The starting design was a 64-residue helical minibinder set against HsaB, the reductase subunit of a flavin-dependent monooxygenase from Mycobacteriales. Nothing was measured in a lab: structures and outcomes alike were computed.

Target: MTTALWTPEHPQTTGETSPSTFHPRVDPATIRRAMSRVPTSVAVVTASLDGEPVGMTIGSLTSVSLDPPLVAFFVFSGSSTFAQLRRCEQFCINVLAEDQAEICHGFARRDGGKFELGEWKHHEGVPRIANAVATVLCERESVFEAGDHLGMLGRVTDIEFSDNRPLLYYRGQTSQLHNRDL

Starting binder: SIYNMPVDPDDRDAVLWYLFILMYKGGDPKEILKALEKLLKEVKDPELRERIEKDIEIVKKELQ

Predicted starting complex, target first:
Amino acid sequence: MTTALWTPEHPQTTGETSPSTFHPRVDPATIRRAMSRVPTSVAVVTASLDGEPVGMTIGSLTSVSLDPPLVAFFVFSGSSTFAQLRRCEQFCINVLAEDQAEICHGFARRDGGKFELGEWKHHEGVPRIANAVATVLCERESVFEAGDHLGMLGRVTDIEFSDNRPLLYYRGQTSQLHNRDL
Amino acid sequence: SIYNMPVDPDDRDAVLWYLFILMYKGGDPKEILKALEKLLKEVKDPELRERIEKDIEIVKKELQ
């Protein structure tokens, strides 16, 4: 099954309401429905705490600023792994490629591989996975409250990246980008 | 599929990650509800159980 990316070159319809547009009341069920339509990348945030590797999967990486170079991600406030990560001055955001879904699952399942799956190197003590879409080494800039989540702002200190296609979640499915030929 | 992902019900962060995927990236509310109800049978942590029950109620409202 081939999936093509939408392109924005189409003329826009003139300013009338489309039958396919939803205007429901804002509540948790409505937020859930709307946000499920937004594809998300998958990353593993990694660090070293007292000489031991720690890591957790996230789906909320976003760019924040080019100068200064800042990124952010969000985790549920009850995360115990994040309580460890926020104690670290450095961390890496490992944006997973389409063939790295097992890395993501390894952090979730009983007796999963965690750091035993995938090829991990270490830069300044911080775990950094090979063959990712990108690995973004950061210093912790701040942690802030965001509703039922916490946000972590990272100052980027080093980047590696590739042309590998990203692992995506979209509307209940793990998805892959399928571009036409370059 | 995400609806049958093996998740360690005793790992707090694994459960929270799975809840995020189901609630924010799940497409079919009937499948989400089935997955949440299965998870509720397995999770023992009272705080996590309460969160799962809240999520079930959200999805049930969507199905109405």

The binder laid its first helix across the target, with Trp17 nestled among target Val42, Thr57, Ile58, Gly59, Cys104 and Tyr169. Its acidic N-terminal loop reached target Arg110 and Lys114, while its third helix met target Pro28, Ala29, Arg32 and Arg33. Each round edited the baseline, the best design up to that point.

## Round 1

When p.Phe20Thr + p.Leu22Ala + p.Tyr24Ser was modeled, the complex was strongly destabilized. In the first helix, Phe20 had covered target Gly59, Leu22 had grazed target Arg32, and Tyr24 had rested on target Met35. The variant had no reliable placement. All three side chains shrank, so lost nonpolar surface was a plausible cause. The baseline stayed.

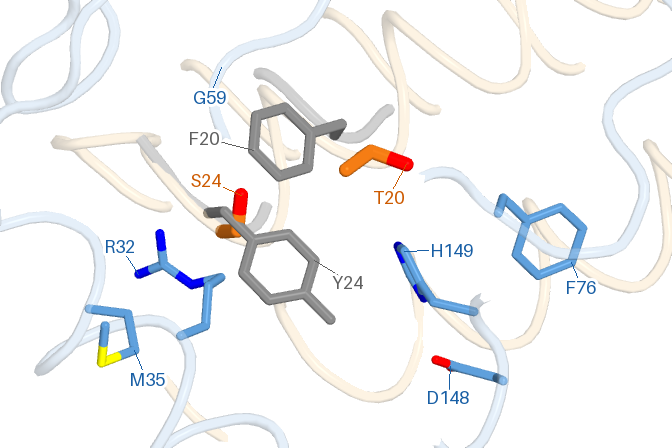
p.Tyr24Ser and p.Phe20Thr near target Met35 and Gly59, with old side chains gray, new ones orange and target residues blue. Dashes in these pictures mark polar contacts in a single prediction; the text goes by what most predictions agree on, which may be fewer bonds.

## Round 2

p.Ala14Gly + p.Tyr24Val made predicted binding weaker and was dropped. Ala14 had touched target Ala108, and Tyr24 target Met35, but the variant could not be positioned with confidence. Glycine and valine both favor helices poorly, which may have unsettled the first helix.

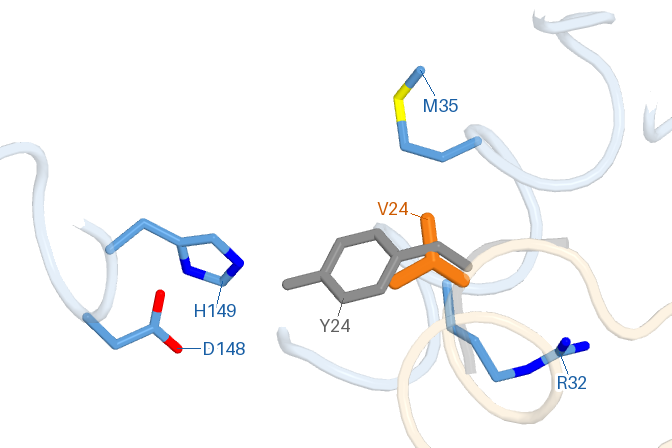
p.Tyr24Val near target Arg32, Met35, Asp148 and His149.

## Round 3

Predicted engagement by the p.Ile2Lys + p.Met5Tyr + p.Asp13Phe variant waned sharply, and the baseline stood. Loop residues Ile2 and Met5 had contacted target Gly172 and His105, respectively. Asp13, early in the first helix, had hydrogen-bonded to target Ser79, Ser80 and Thr81. Phenylalanine's ring cannot make those bonds, though with several edits and no dependable pose, the cause remained open.

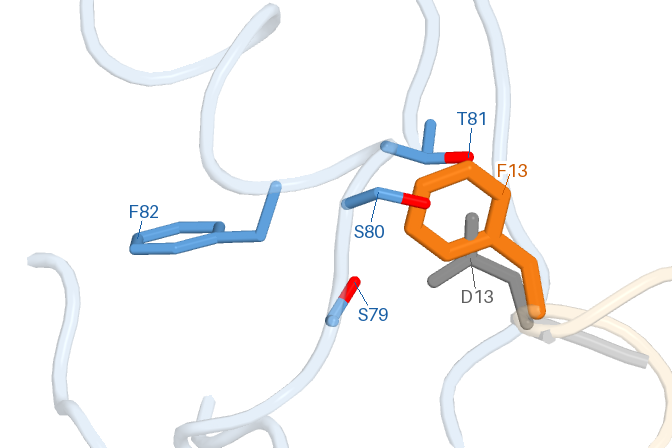
p.Asp13Phe, laid onto the earlier design's pose, beside target Ser79, Ser80 and Thr81.

## Round 4

When p.Ala14Asn + p.Ile21Leu was modeled, the complex was stabilized, and this became the baseline. Where Ala14 had simply touched target Ala108, Asn14 hydrogen-bonded to its backbone and lay against target Arg109. Leu21 kept isoleucine's contact with target Tyr169. The binder's loop also rearranged: Met5 left target His105, while Ile2 and Asp11 gained bonds to the target backbone. An amide suits exposed backbone, but neither edit was tested alone.

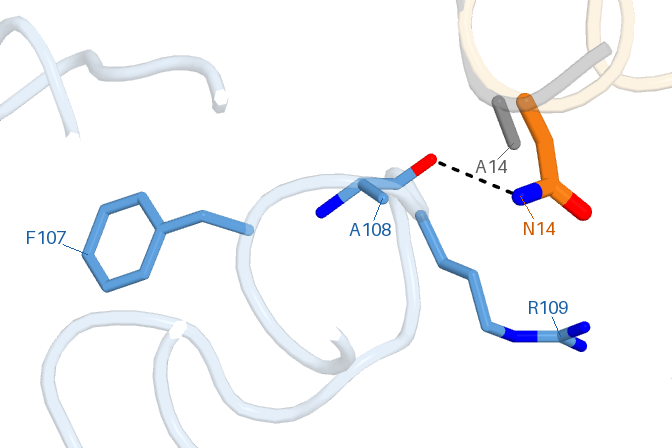
p.Ala14Asn beside target Phe107, Ala108 and Arg109.

## Round 5

p.Arg51Val made predicted binding weaker and was not kept. From the third helix, Arg51 had lain on target Phe76 and formed a salt bridge with target Asp148. Val51 retained only the Phe76 contact, suggesting that arginine's reach or charged head contributed something a short hydrocarbon could not.

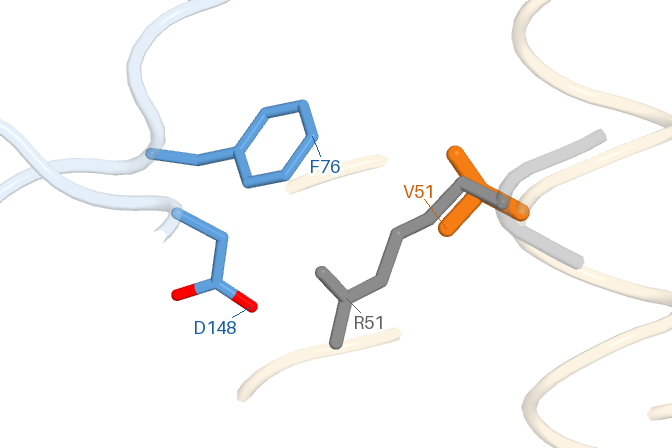
p.Arg51Val near target Phe76 and Asp148.

## Round 6

Modeled engagement by the p.Asn14Gly + p.Tyr24Val + p.Lys25Phe variant fell steeply, so it was discarded. Asn14 had bonded to target Ala108, and Lys25 to target Val38 and Thr40, whereas Tyr24 now only skimmed the target. No trustworthy pose emerged. Losing the asparagine's bond or crowding position 25 with a ring could each have contributed.

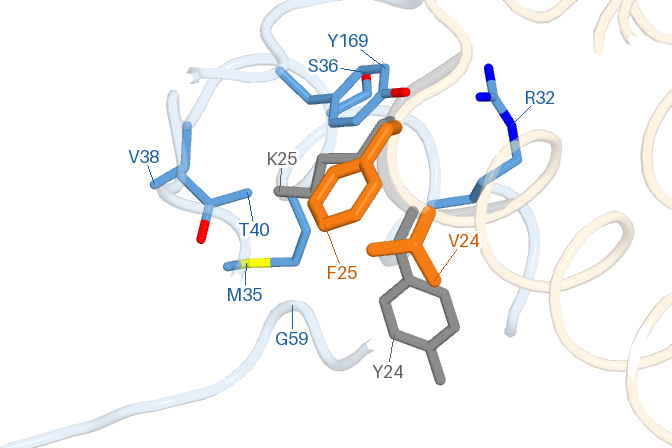
p.Lys25Phe and p.Tyr24Val near target Met35, Val38, Thr40 and Tyr169.

## Round 7

When p.Glu62Tyr was modeled, the complex was greatly destabilized, and the baseline held. Glu62, near the end of the third helix, had formed a salt bridge with target Arg32 and leaned on target Arg33. With tyrosine there, the binder's placement became uncertain. This single edit suggested that the arginine pair needed an acidic partner.

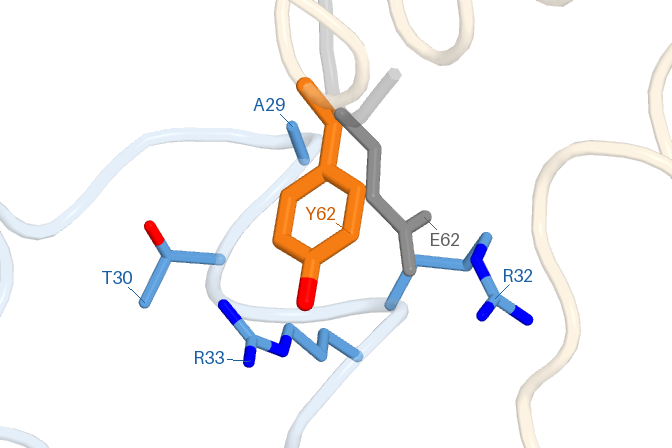
p.Glu62Tyr, laid onto the earlier design's pose, beside target Arg32 and Arg33.

## Round 8

p.Asp11Leu + p.Asp13Tyr made predicted binding much weaker and was set aside. Loop residue Asp11 had bonded to the backbone of target Arg110, although it sat near the like-charged target Asp111. Asp13 had bonded to target Ser79, Ser80 and Thr81. The variant found no convincing position, perhaps because bulky, uncharged residues suited this polar surface poorly.

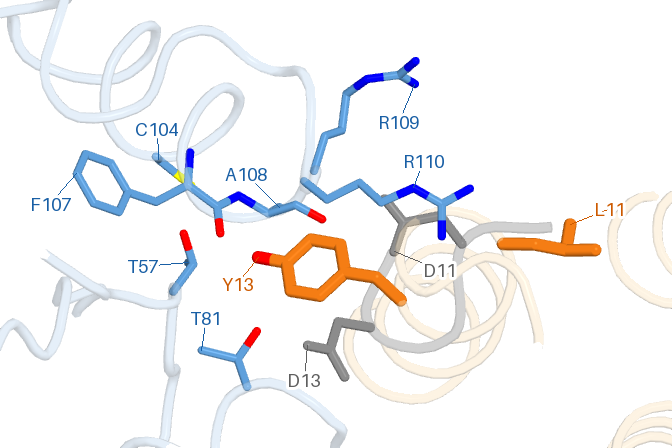
p.Asp13Tyr and p.Asp11Leu, laid onto the earlier design's pose, near target Thr81, Arg109 and Arg110.

## Round 9

Predicted engagement by the p.Lys25Thr variant intensified, making it the baseline. At the end of the first helix, Thr25 gave up lysine's hydrogen bonds to target Val38 and Thr40. It still rested on target Thr40 and Tyr169 and kept the backbone bonds to target Arg171 and Gly172. Meanwhile, binder Trp17 regained target Val42 and Cys104, and binder Phe20 reached target Thr40. The smaller side chain may have let the helix seat more snugly.

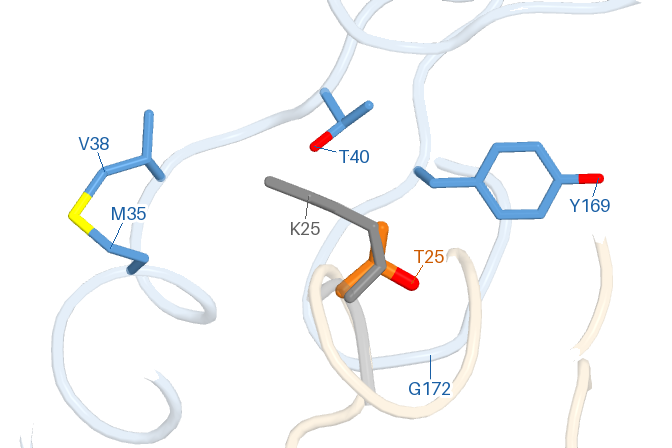
p.Lys25Thr among target Val38, Thr40, Tyr169 and Gly172.

## Round 10

When p.Arg12Lys + p.Leu16Glu + p.Lys61Gln was modeled, the complex was stabilized, and all three edits were carried forward. In the first helix, Lys12 preserved the bond to target Gly78's backbone, and Glu16 lay on target Phe76 as leucine had. In the third, Gln61 replaced a salt bridge to target Asp27 with a hydrogen bond. Binder Asp13 lost its bond to target Ser79 but met target Arg109 and Arg110. These exchanges did not clearly explain the gain.

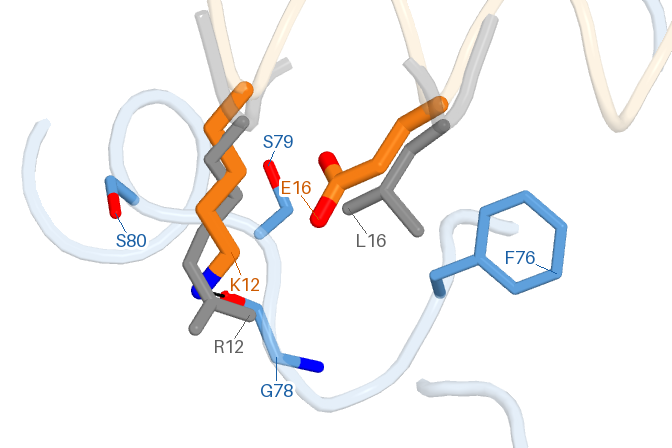
p.Leu16Glu and p.Arg12Lys near target Phe76, Gly78 and Ser79.

## Round 11

p.Glu16Gly + p.Phe20Trp made predicted binding far weaker and was rejected. Gly16 scarcely reached target Phe76, while Trp20 contacted target Thr40 and Gly59 just as phenylalanine had. Binder Lys12 lost its bond to target Gly78, and binder Thr25 came off target Thr40. Either glycine's flexibility or tryptophan's bulk could have shifted the helix.

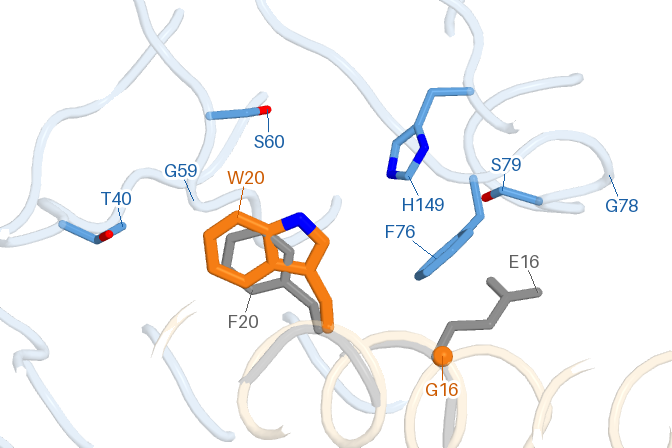
p.Phe20Trp and p.Glu16Gly near target Thr40, Gly59 and Phe76.

## Round 12

Modeled engagement by the p.Glu16Pro variant waned markedly, leaving the baseline unchanged. Unlike glutamate on target Phe76, Pro16 held no lasting contact, and binder Lys12 again let go of target Gly78. A new salt bridge from binder Asp13 to target Lys114 did not compensate. Proline lacks the backbone NH that helices use, so it probably distorted this turn.

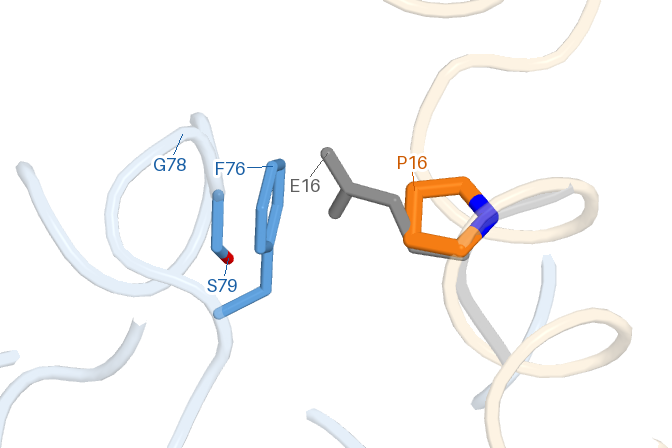
p.Glu16Pro near target Phe76, Gly78 and Ser79.

## Round 13

When p.Asn14Thr + p.Arg51Lys was modeled, the complex was severely destabilized, and neither edit was kept. Thr14 maintained the bonds to target Ala108 but lost target Arg109. Lys51 touched target Phe76 like Arg51, which in this baseline no longer bridged to target Asp148. Binder Lys12 also lost target Gly78, and binder Asp13 left target Arg109. These modest changes only partly explained so large a drop.

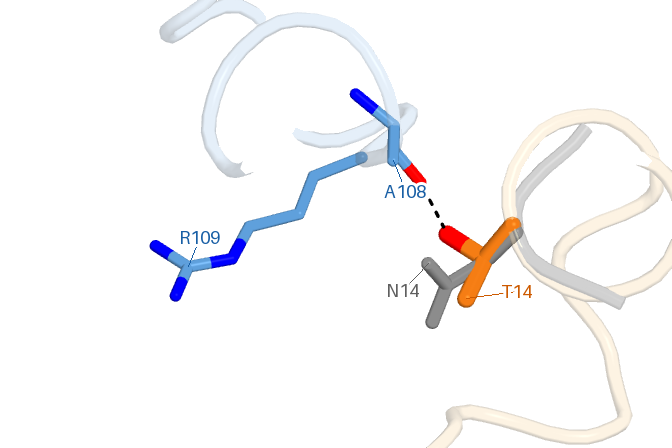
p.Asn14Thr beside target Ala108 and Arg109.

## Round 14

p.Asp13Ser + p.Glu62Lys made predicted binding much weaker, so the baseline remained. Asp13 had bonded to target Thr81 beside target Arg109 and Arg110, and Glu62 had paired with target Arg32. The variant could not be placed reliably. Both edits removed acids near arginines, and lysine probably added repulsion.

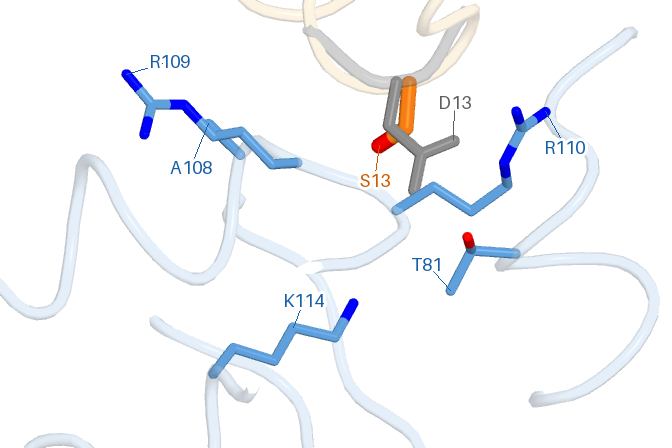
p.Asp13Ser, laid onto the earlier design's pose, near target Thr81, Arg109 and Arg110.

## Round 15

Predicted engagement by the p.Asp13Phe + p.Glu16Trp + p.Leu21Glu variant dropped heavily, and it was not adopted. Asp13, Glu16 and Leu21 had met target Thr81, Phe76 and Tyr169, respectively. No credible pose remained. Large rings may have crowded one end of the helix while glutamate put charge into a nonpolar contact.

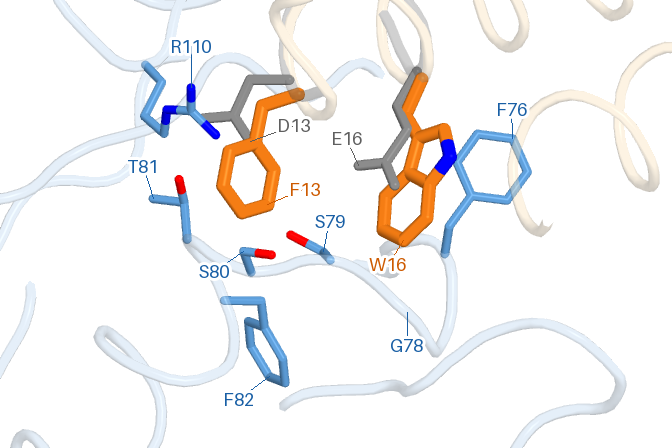
p.Asp13Phe and p.Glu16Trp, laid onto the earlier design's pose, near target Phe76, Thr81 and Arg110.

## What the predictions favored

The best design came from round 10 and carried p.Arg12Lys + p.Ala14Asn + p.Leu16Glu + p.Ile21Leu + p.Lys25Thr + p.Lys61Gln. Its interface was modeled with confidence, and its predicted binding was far stronger than the starting design's.

Final binder: SIYNMPVDPDDKDNVEWYLFLLMYTGGDPKEILKALEKLLKEVKDPELRERIEKDIEIVKQELQ

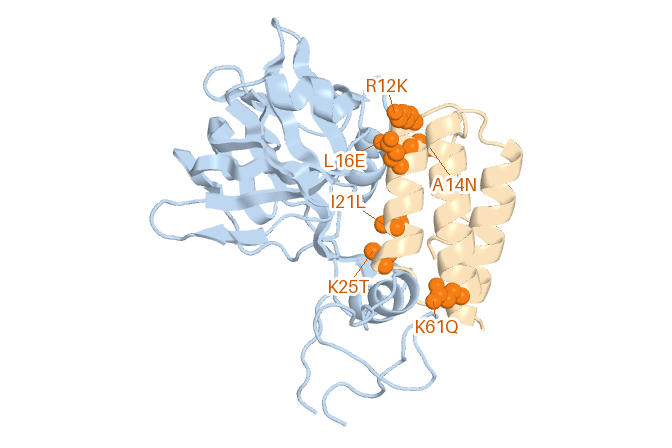
The whole final complex, with the target pale blue, the binder pale orange and side chains that differ from the start as orange spheres.

The predictions favored a helix with a nonpolar center: binder Trp17 (never edited) among target Val42, Thr57 to Gly59 and Cys104, binder Phe20 over target Thr40 and Gly59, and binder Leu21 on target Tyr169. Beside these, a compact threonine at binder position 25 outperformed lysine.

Around that center, they favored polar partners: binder Asp13 by target Thr81, Arg109 and Arg110, binder Asn14 at target Ala108's backbone, and binder Glu62 against target Arg32. Target Phe76 was best served by long side chains, binder Glu16 and Arg51.

The clearest changes to avoid, each modeled alone, were proline at binder position 16, valine at 51 and tyrosine at 62. Glycine in the first helix and replacements for binder Asp13 also fared poorly in the predictions, though always alongside other edits.